The target is a DUF721 domain-containing protein from a Saprospiraceae bacterium.

Target sequence: MRKSNDQTLKDVLKEFVEQKKFKTRLSAKKLEALWHELFGALAGQYTEKVVYYNEIMTVHLSSSSLRKELMLNKPLILTQLNSRLKDQQVRDIEFR

Starting nanobody, numbered sequentially along the chain: EVQLVESGGGLVQAGGSLRLSCVASGINFIFAIYAWYRQPPGNERDWVATIFGFFTSYADSVKGRFTVSRDNAKNTLYLQMNSLEPEDTATYYCWDYLSQIWGQGTLVTVSS

The predicted pose of the binder on its target:
Amino acid sequence: MRKSNDQTLKDVLKEFVEQKKFKTRLSAKKLEALWHELFGALAGQYTEKVVYYNEIMTVHLSSSSLRKELMLNKPLILTQLNSRLKDQQVRDIEFR
Amino acid sequence: EVQLVESGGGLVQAGGSLRLSCVASGINFIFAIYAWYRQPPGNERDWVATIFGFFTSYADSVKGRFTVSRDNAKNTLYLQMNSLEPEDTATYYCWDYLSQIWGQGTLVTVSS
Repeated sequence: MRKSNDQTLKDVLKEFVEQKKFKTRLSAKKLEALWHELFGALAGQYTEKVVYYNEIMTVHLSSSSLRKELMLNKPLILTQLNSRLKDQQVRDIEFR
Repeated sequence: EVQLVESGGGLVQAGGSLRLSCVASGINFIFAIYAWYRQPPGNERDWVATIFGFFTSYADSVKGRFTVSRDNAKNTLYLQMNSLEPEDTATYYCWDYLSQIWGQGTLVTVSS
């Protein structure tokens, strides 16, 4: 959806920003769905939201004890998450 | 390579108690997240409880009656079921979140 070289700089930047916004929201929604697939009812009961930015997945949780255990096991969780992804990789996962 | 084997099911009177075991092999038990699920006759599997390190969580229908625990030396997950009701009749399964592997199930029948 990029225009020719004759586009104004503003038009090109606007289209780039809108495309990045859409891709970011789509990626976060996909990762949230995967999170719920992996953790089932546990995710449904304790997950407040999932955010994805700059290849970092952030999971907001309503339980501090669950957050602590997830943080202690981050490498295993990240490995399992990435094993379910085909064309993208999450570089790091944060639990807040 | 991962295997989960449940045991301890059987027939028990309402109000009684039963302890289920799930023995895990082929995985690092101390770094795993485990759950108990149950499948009542003719229904889908329902989540019962989760254990992950010191974190535990329970479905509302079993809170206060069921306790999940683990013994890392034996690679065994336990479900202590107290104050059993006929509605607790189901095949009980253990589940490993990380490997996505189910056990074979153990049948619990609670008679009134």

All structures and effects reported here are computed predictions, not measurements.

The first mutant changes the binder from I to N at position 33 (CDR1) and F to S at position 54 (CDR2). I33 rests on target F39, and the backbone of F54 hydrogen-bonds to target E69. Against the starting design, this mutant wins on predicted affinity and becomes the parent. S54 keeps the backbone bond and adds a side-chain bond to E69, while N33 has no lasting contact and binder F52 gains target F39. The added bond may help, though neither edit is tested alone.

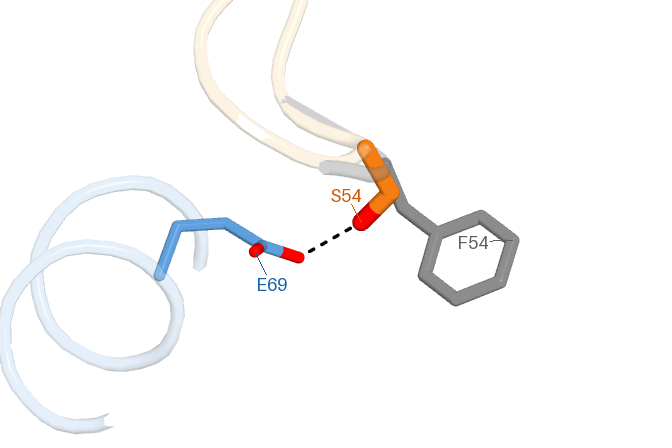
F to S at position 54 beside target E69, with the old side chain gray, the new one orange and target residues blue. Only one of the repeated predictions is pictured each time, with dashes for its possible hydrogen bonds; the text goes by what most predictions agree on, which may be fewer bonds.

If we introduce F to Y at position 55, where the ring lies against target L42, Y46, S65 and L66, we see looser predicted binding. The mutant has no reliable placement on the target. This largely nonpolar patch may accommodate the added hydroxyl poorly.

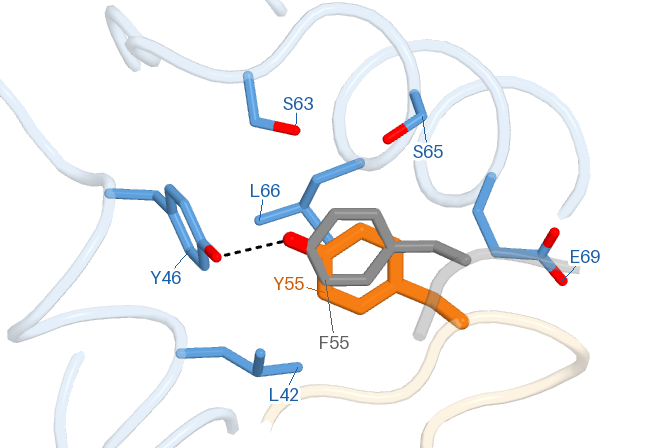
F to Y at position 55, with target L42, Y46, S63, S65, L66 and E69.

G to E at position 53 replaces a glycine that grazes target E69. Predicted binding under this edit is impaired. E53 reaches target N73, but binder S54 loses its backbone bond to E69, suggesting that a side chain here disturbs the loop.

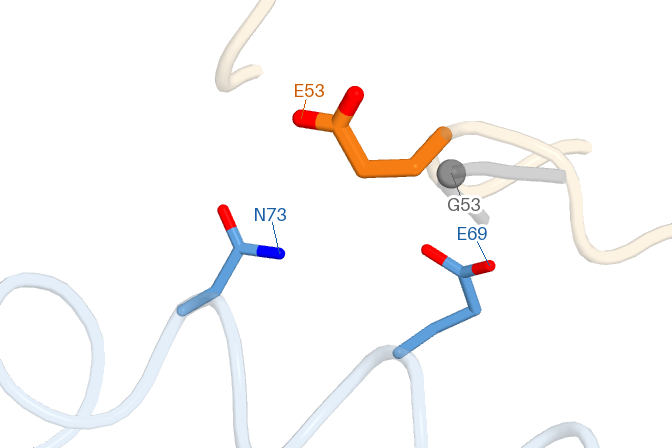
G to E at position 53, with target E69 and N73.

The next mutant pairs F to Y at position 31 with S to W at position 57. F31 skims target N73 and L76, while S57 touches and hydrogen-bonds to target Y46. Carrying both, the binder is predicted to bind less well than the parent. Its placement is uncertain, although tryptophan necessarily gives up the serine hydroxyl that bonds to Y46.

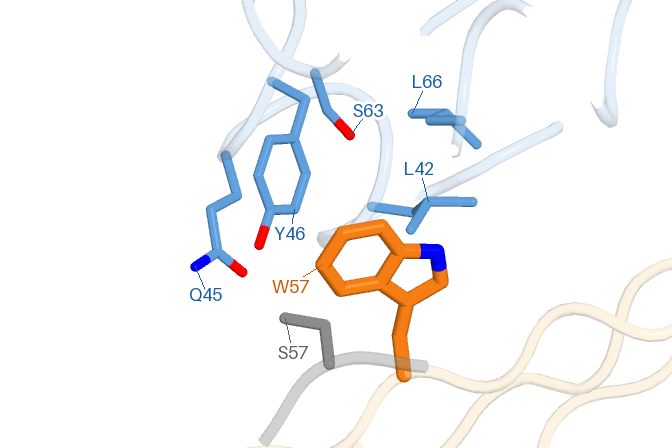
S to W at position 57, with target L42, Q45, Y46, S63 and L66.

Three edits come together: F to S at position 31, F to W at position 52 and L to M at position 98 (CDR3). F31 skims target N73 and L76, F52 sits against target F39, E69, L70 and N73, and L98 meets target L38 and Q80 with a backbone bond to R84. The combination is worth a look, because it improves predicted binding, and it becomes the parent. W52 adds target L42 and I77 and hydrogen-bonds to N73. M98 shifts to F39 and L76, its backbone now bonding to Q80, and S31 remains peripheral. Credit cannot be divided among the three.

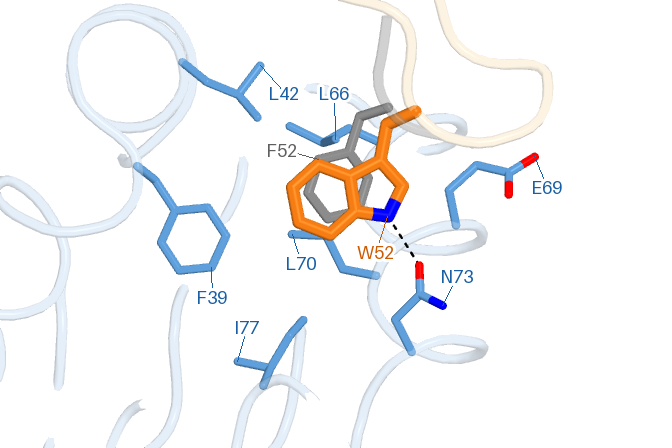
F to W at position 52, with target F39, L42, L66, E69, L70, N73 and I77.

W to F at position 52 removes that broadly contacting indole, while Q to R at position 100 replaces a residue that touches target L38 and bonds to its backbone. The pair leaves the predicted stability of the complex about unchanged, and the parent stays. F52 retains only target F39, L70 and N73. R100 bonds to the backbone of target E37 but approaches the like charge of target R84, so gains and losses may cancel.

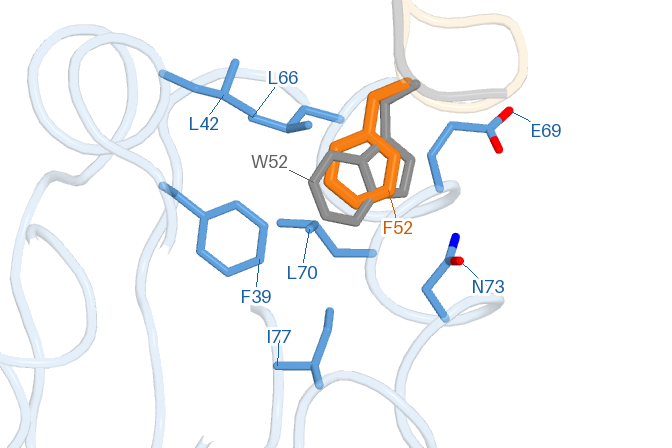
W to F at position 52, with target F39, L42, L66, E69, L70, N73 and I77.

W to F at position 52 is then paired with Y to D at position 97, where the tyrosine lies on target F39 and L42. Against the parent, this mutant wins on predicted affinity and is carried forward. F52 covers target F39, L42, E69, L70 and N73, while D97 keeps only F39. Binder N33, W47 and F55 gain target F39, Q45 and E69, respectively, as M98 and Q100 each lose a hydrogen bond. A smaller residue at 97 may let the binder settle differently, but that edit is not isolated.

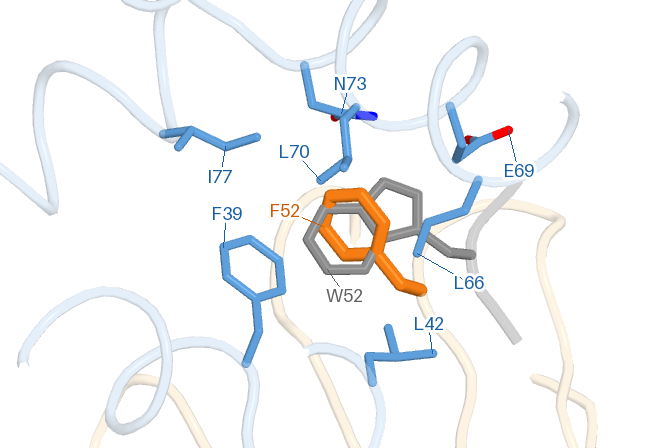
W to F at position 52, with target F39, L42, L66, E69, L70, N73 and I77.

If we introduce S to L at position 31, where serine has no consistent target contact, we see much looser predicted binding. L31 reaches target L76 and Q80, while binder Q100 loses target E37. Added bulk at this edge may displace the binder.

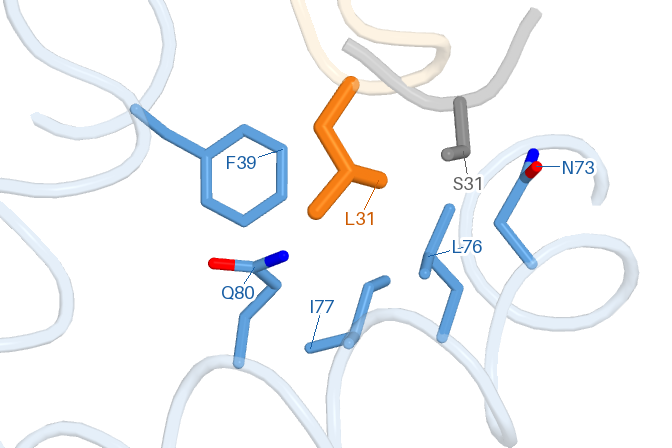
S to L at position 31, with target F39, N73, L76, I77 and Q80.

S to Y at position 31 and G to N at position 53 replace that same serine and the glycine near target E69. Predicted binding under these edits is impaired. Y31 meets target L76, and N53 touches and hydrogen-bonds to E69. Binder S54 again loses its backbone bond to E69, as it does with glutamate at 53, suggesting that the loop needs glycine.

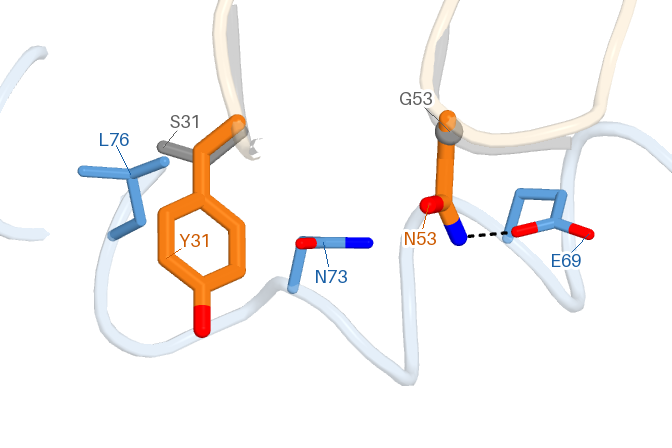
G to N at position 53 and S to Y at position 31, with target E69, N73 and L76.

Another mutant combines S to G at position 31, S to E at position 54 and F to S at position 55. S31 has no regular partner, S54 bonds twice to target E69, and F55 spans target L42, Y46, S65, L66 and E69. Carrying these edits, the binder is greatly impaired in predicted binding. No dependable arrangement emerges. Losing the ring and setting an acid beside E69 are both plausible causes.

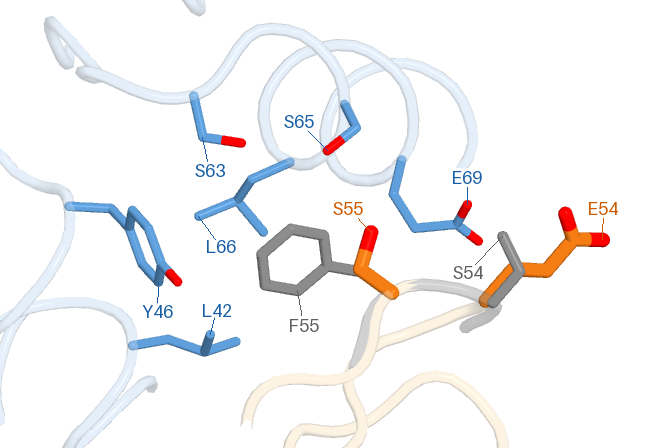
F to S at position 55 and S to E at position 54, overlaid on the parent's pose, with target L42, Y46, S63, S65, L66 and E69.

I to L at position 30 alters a residue without stable target contacts, and F to R at position 52 replaces the ring against target F39, L42, E69, L70 and N73. The pair severely impairs predicted binding. The mutant cannot be placed with confidence, possibly because it puts a charge among the target's hydrophobic side chains.

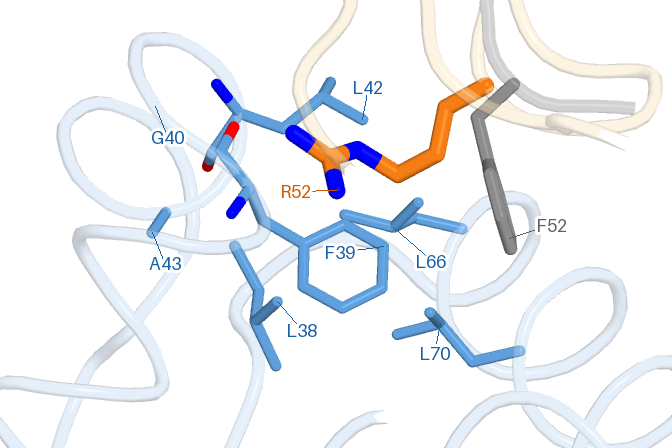
F to R at position 52, overlaid on the parent's pose, with target L38, F39, G40, L42, A43, L66 and L70.

M to F at position 98 replaces a residue that touches target L38 and F39 and bonds through its backbone to target R84. The edit stabilizes the modelled complex and is carried forward. F98 keeps these contacts and adds target L76 and Q80. Binder S31 gains a bond to target N73, while F52 loses target L42 and D97 loses F39. The ring probably fills the space between the target's helices better than methionine.

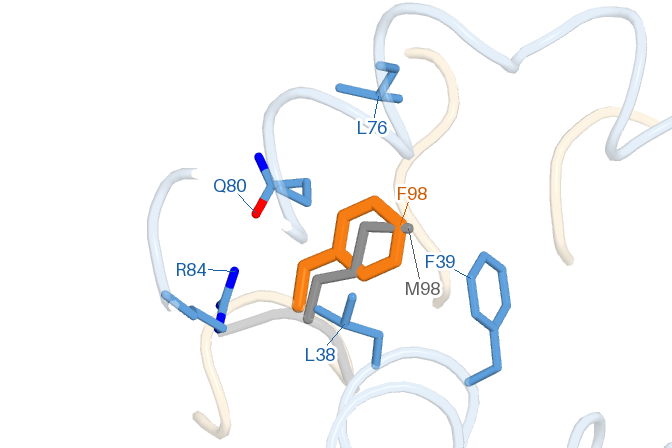
M to F at position 98, with target L38, F39, L76, Q80 and R84.

S to L at position 57 removes a hydroxyl that bonds to target Q45 and Y46. Against the parent, this mutant loses heavily on predicted affinity. L57 touches both residues but bonds to neither, and binder W47 and F55 lose target Q45 and E69, respectively. The site appears to need a small polar group.

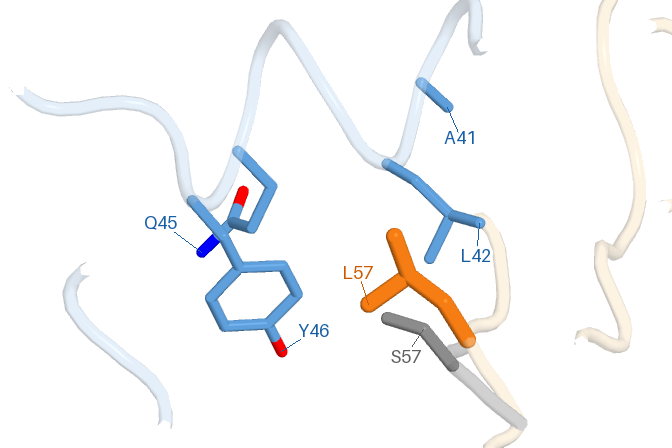
S to L at position 57, with target A41, L42, Q45 and Y46.

Y to T at position 34 changes a residue with no persistent target contact, and Q to R at position 100 changes one bonded to the backbone of target E37. With both, we see tighter predicted binding, and this mutant becomes the parent. T34 also lacks a partner, R100 rests against E37, and binder S31 and N33 each lose a hydrogen bond. The contacts do not explain the gain.

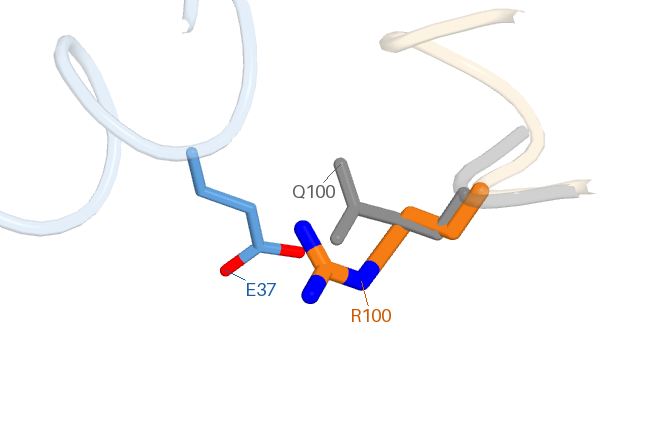
Q to R at position 100, with target E37.

The next edits are N to T at position 33 and D to P at position 97. N33 touches target F39 and bonds to the backbone of L38, while D97 brushes target E37 through G40. Predicted binding is strongly impaired. T33 keeps F39 but loses the bond, and P97 meets L38. Binder R100 forms a salt bridge with E37 but nears target R84. The lost bond or proline's constraint on the loop may be responsible.

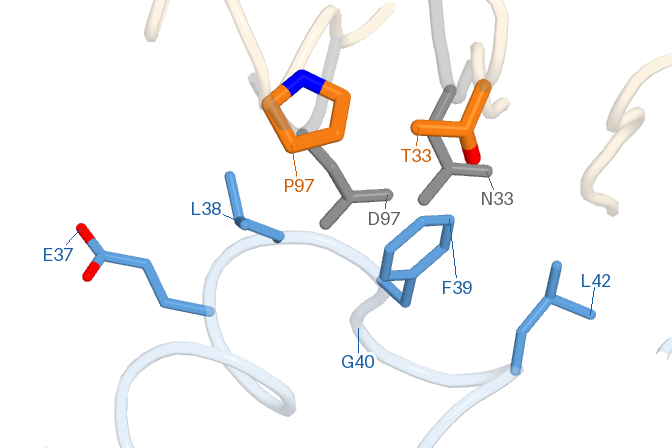
N to T at position 33 and D to P at position 97, with target E37, L38, F39, G40 and L42.

F to N at position 55 removes the ring from the patch around target L42 and Y46, and D to Y at position 97 enlarges the residue near target L38. Carrying both, the binder is predicted to bind far more weakly than the parent. N55 hydrogen-bonds to target S65 and L66 but abandons L42, Y46 and E69, and binder S54 loses both bonds to E69. Y97 meets target L38 and G40. The new polar contacts seem a poor substitute for the ring.

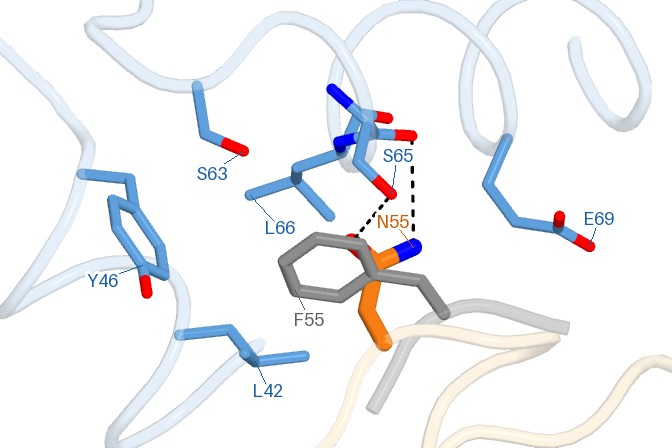
F to N at position 55, with target L42, Y46, S63, S65, L66 and E69.

F to I at position 52 replaces the ring against target F39, E69, L70, N73 and I77, and D to E at position 97 lengthens the lightly contacting acid. The pair sharply impairs predicted binding. Both new residues only graze the target, and binder N33 loses F39. Isoleucine probably lacks the reach of an aromatic ring.

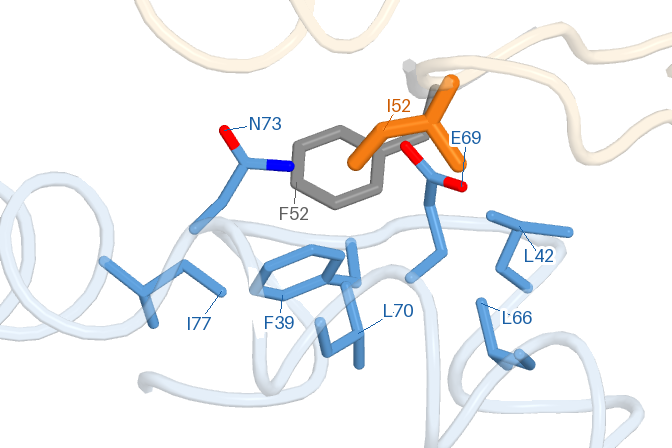
F to I at position 52, with target F39, L42, L66, E69, L70, N73 and I77.

N to T at position 33, S to L at position 57 and D to Y at position 97 replace the residues bonded to target L38 and Y46 and the acid near target G40. Together they greatly destabilize the modelled complex. Both bonds vanish, although L57 spreads over target A41, L42, Q45 and Y46, and Y97 over L38, F39 and G40. The edit at 57, already costly alone, could account for much of the loss.

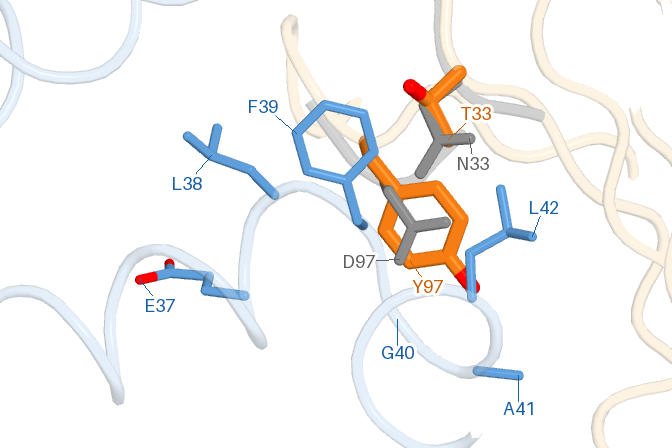
D to Y at position 97 and N to T at position 33, with target E37, L38, F39, G40, A41 and L42.

F to W at position 52 enlarges the ring between target F39 and N73, while R to S at position 100 shortens the residue against target E37. Against the parent, this mutant loses heavily on predicted affinity. Its position on the target is unresolved. Since an earlier parent accommodates W52, the cause may be the changed surroundings or the loss of arginine.

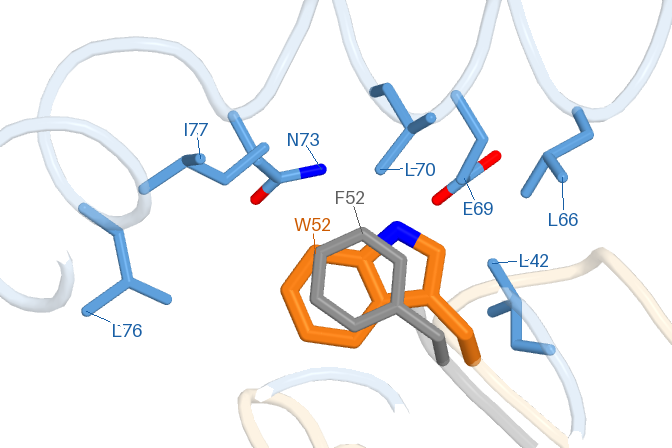
F to W at position 52, with target L42, L66, E69, L70, N73, L76 and I77.

The best design overall is the parent that acquired T34 and R100, and it also differs from the start by S31, N33, S54, D97 and F98. Its interface is confidently modelled, and its predicted binding is far better than that of the start.

Final sequence: EVQLVESGGGLVQAGGSLRLSCVASGINFISANTAWYRQPPGNERDWVATIFGSFTSYADSVKGRFTVSRDNAKNTLYLQMNSLEPEDTATYYCWDDFSRIWGQGTLVTVSS

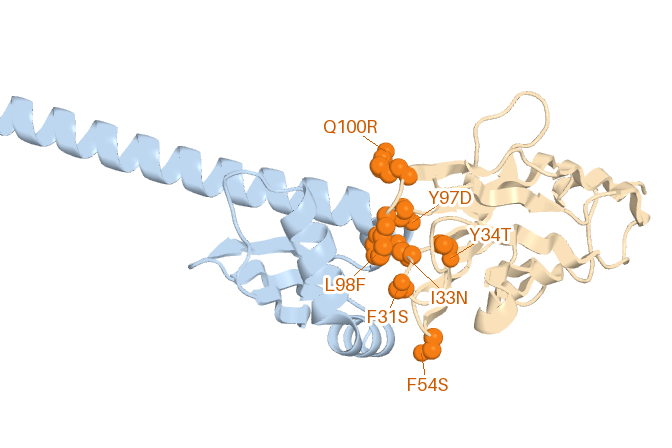
The final complex, with the target pale blue, the binder pale orange and side chains that differ from the start as orange spheres.

The predictions favor three aromatic anchors on this mostly helical surface. Binder F52 lies against target F39, E69, L70, N73 and I77, with tryptophan acceptable in some backgrounds. F55 covers target L42, Y46, S65, L66 and E69, and F98 covers target L38, F39, L76 and Q80. Binder W47 and T50 add contacts around target A41, L42 and Q45.

Around these anchors, the predictions favor small polar residues: binder S54 bonding to target E69, S57 to target Y46 and N33 to the backbone of target L38. They also favor glycine at 53 and serine at 31, while support for T34, D97 and R100 comes only from combined edits. They disfavor polar replacements at 55, bulk at 31, 53 or 57 and, less directly, nonaromatic residues at 52. Extra contacts tend not to pay when they cost an existing hydrogen bond to target E69 or Y46.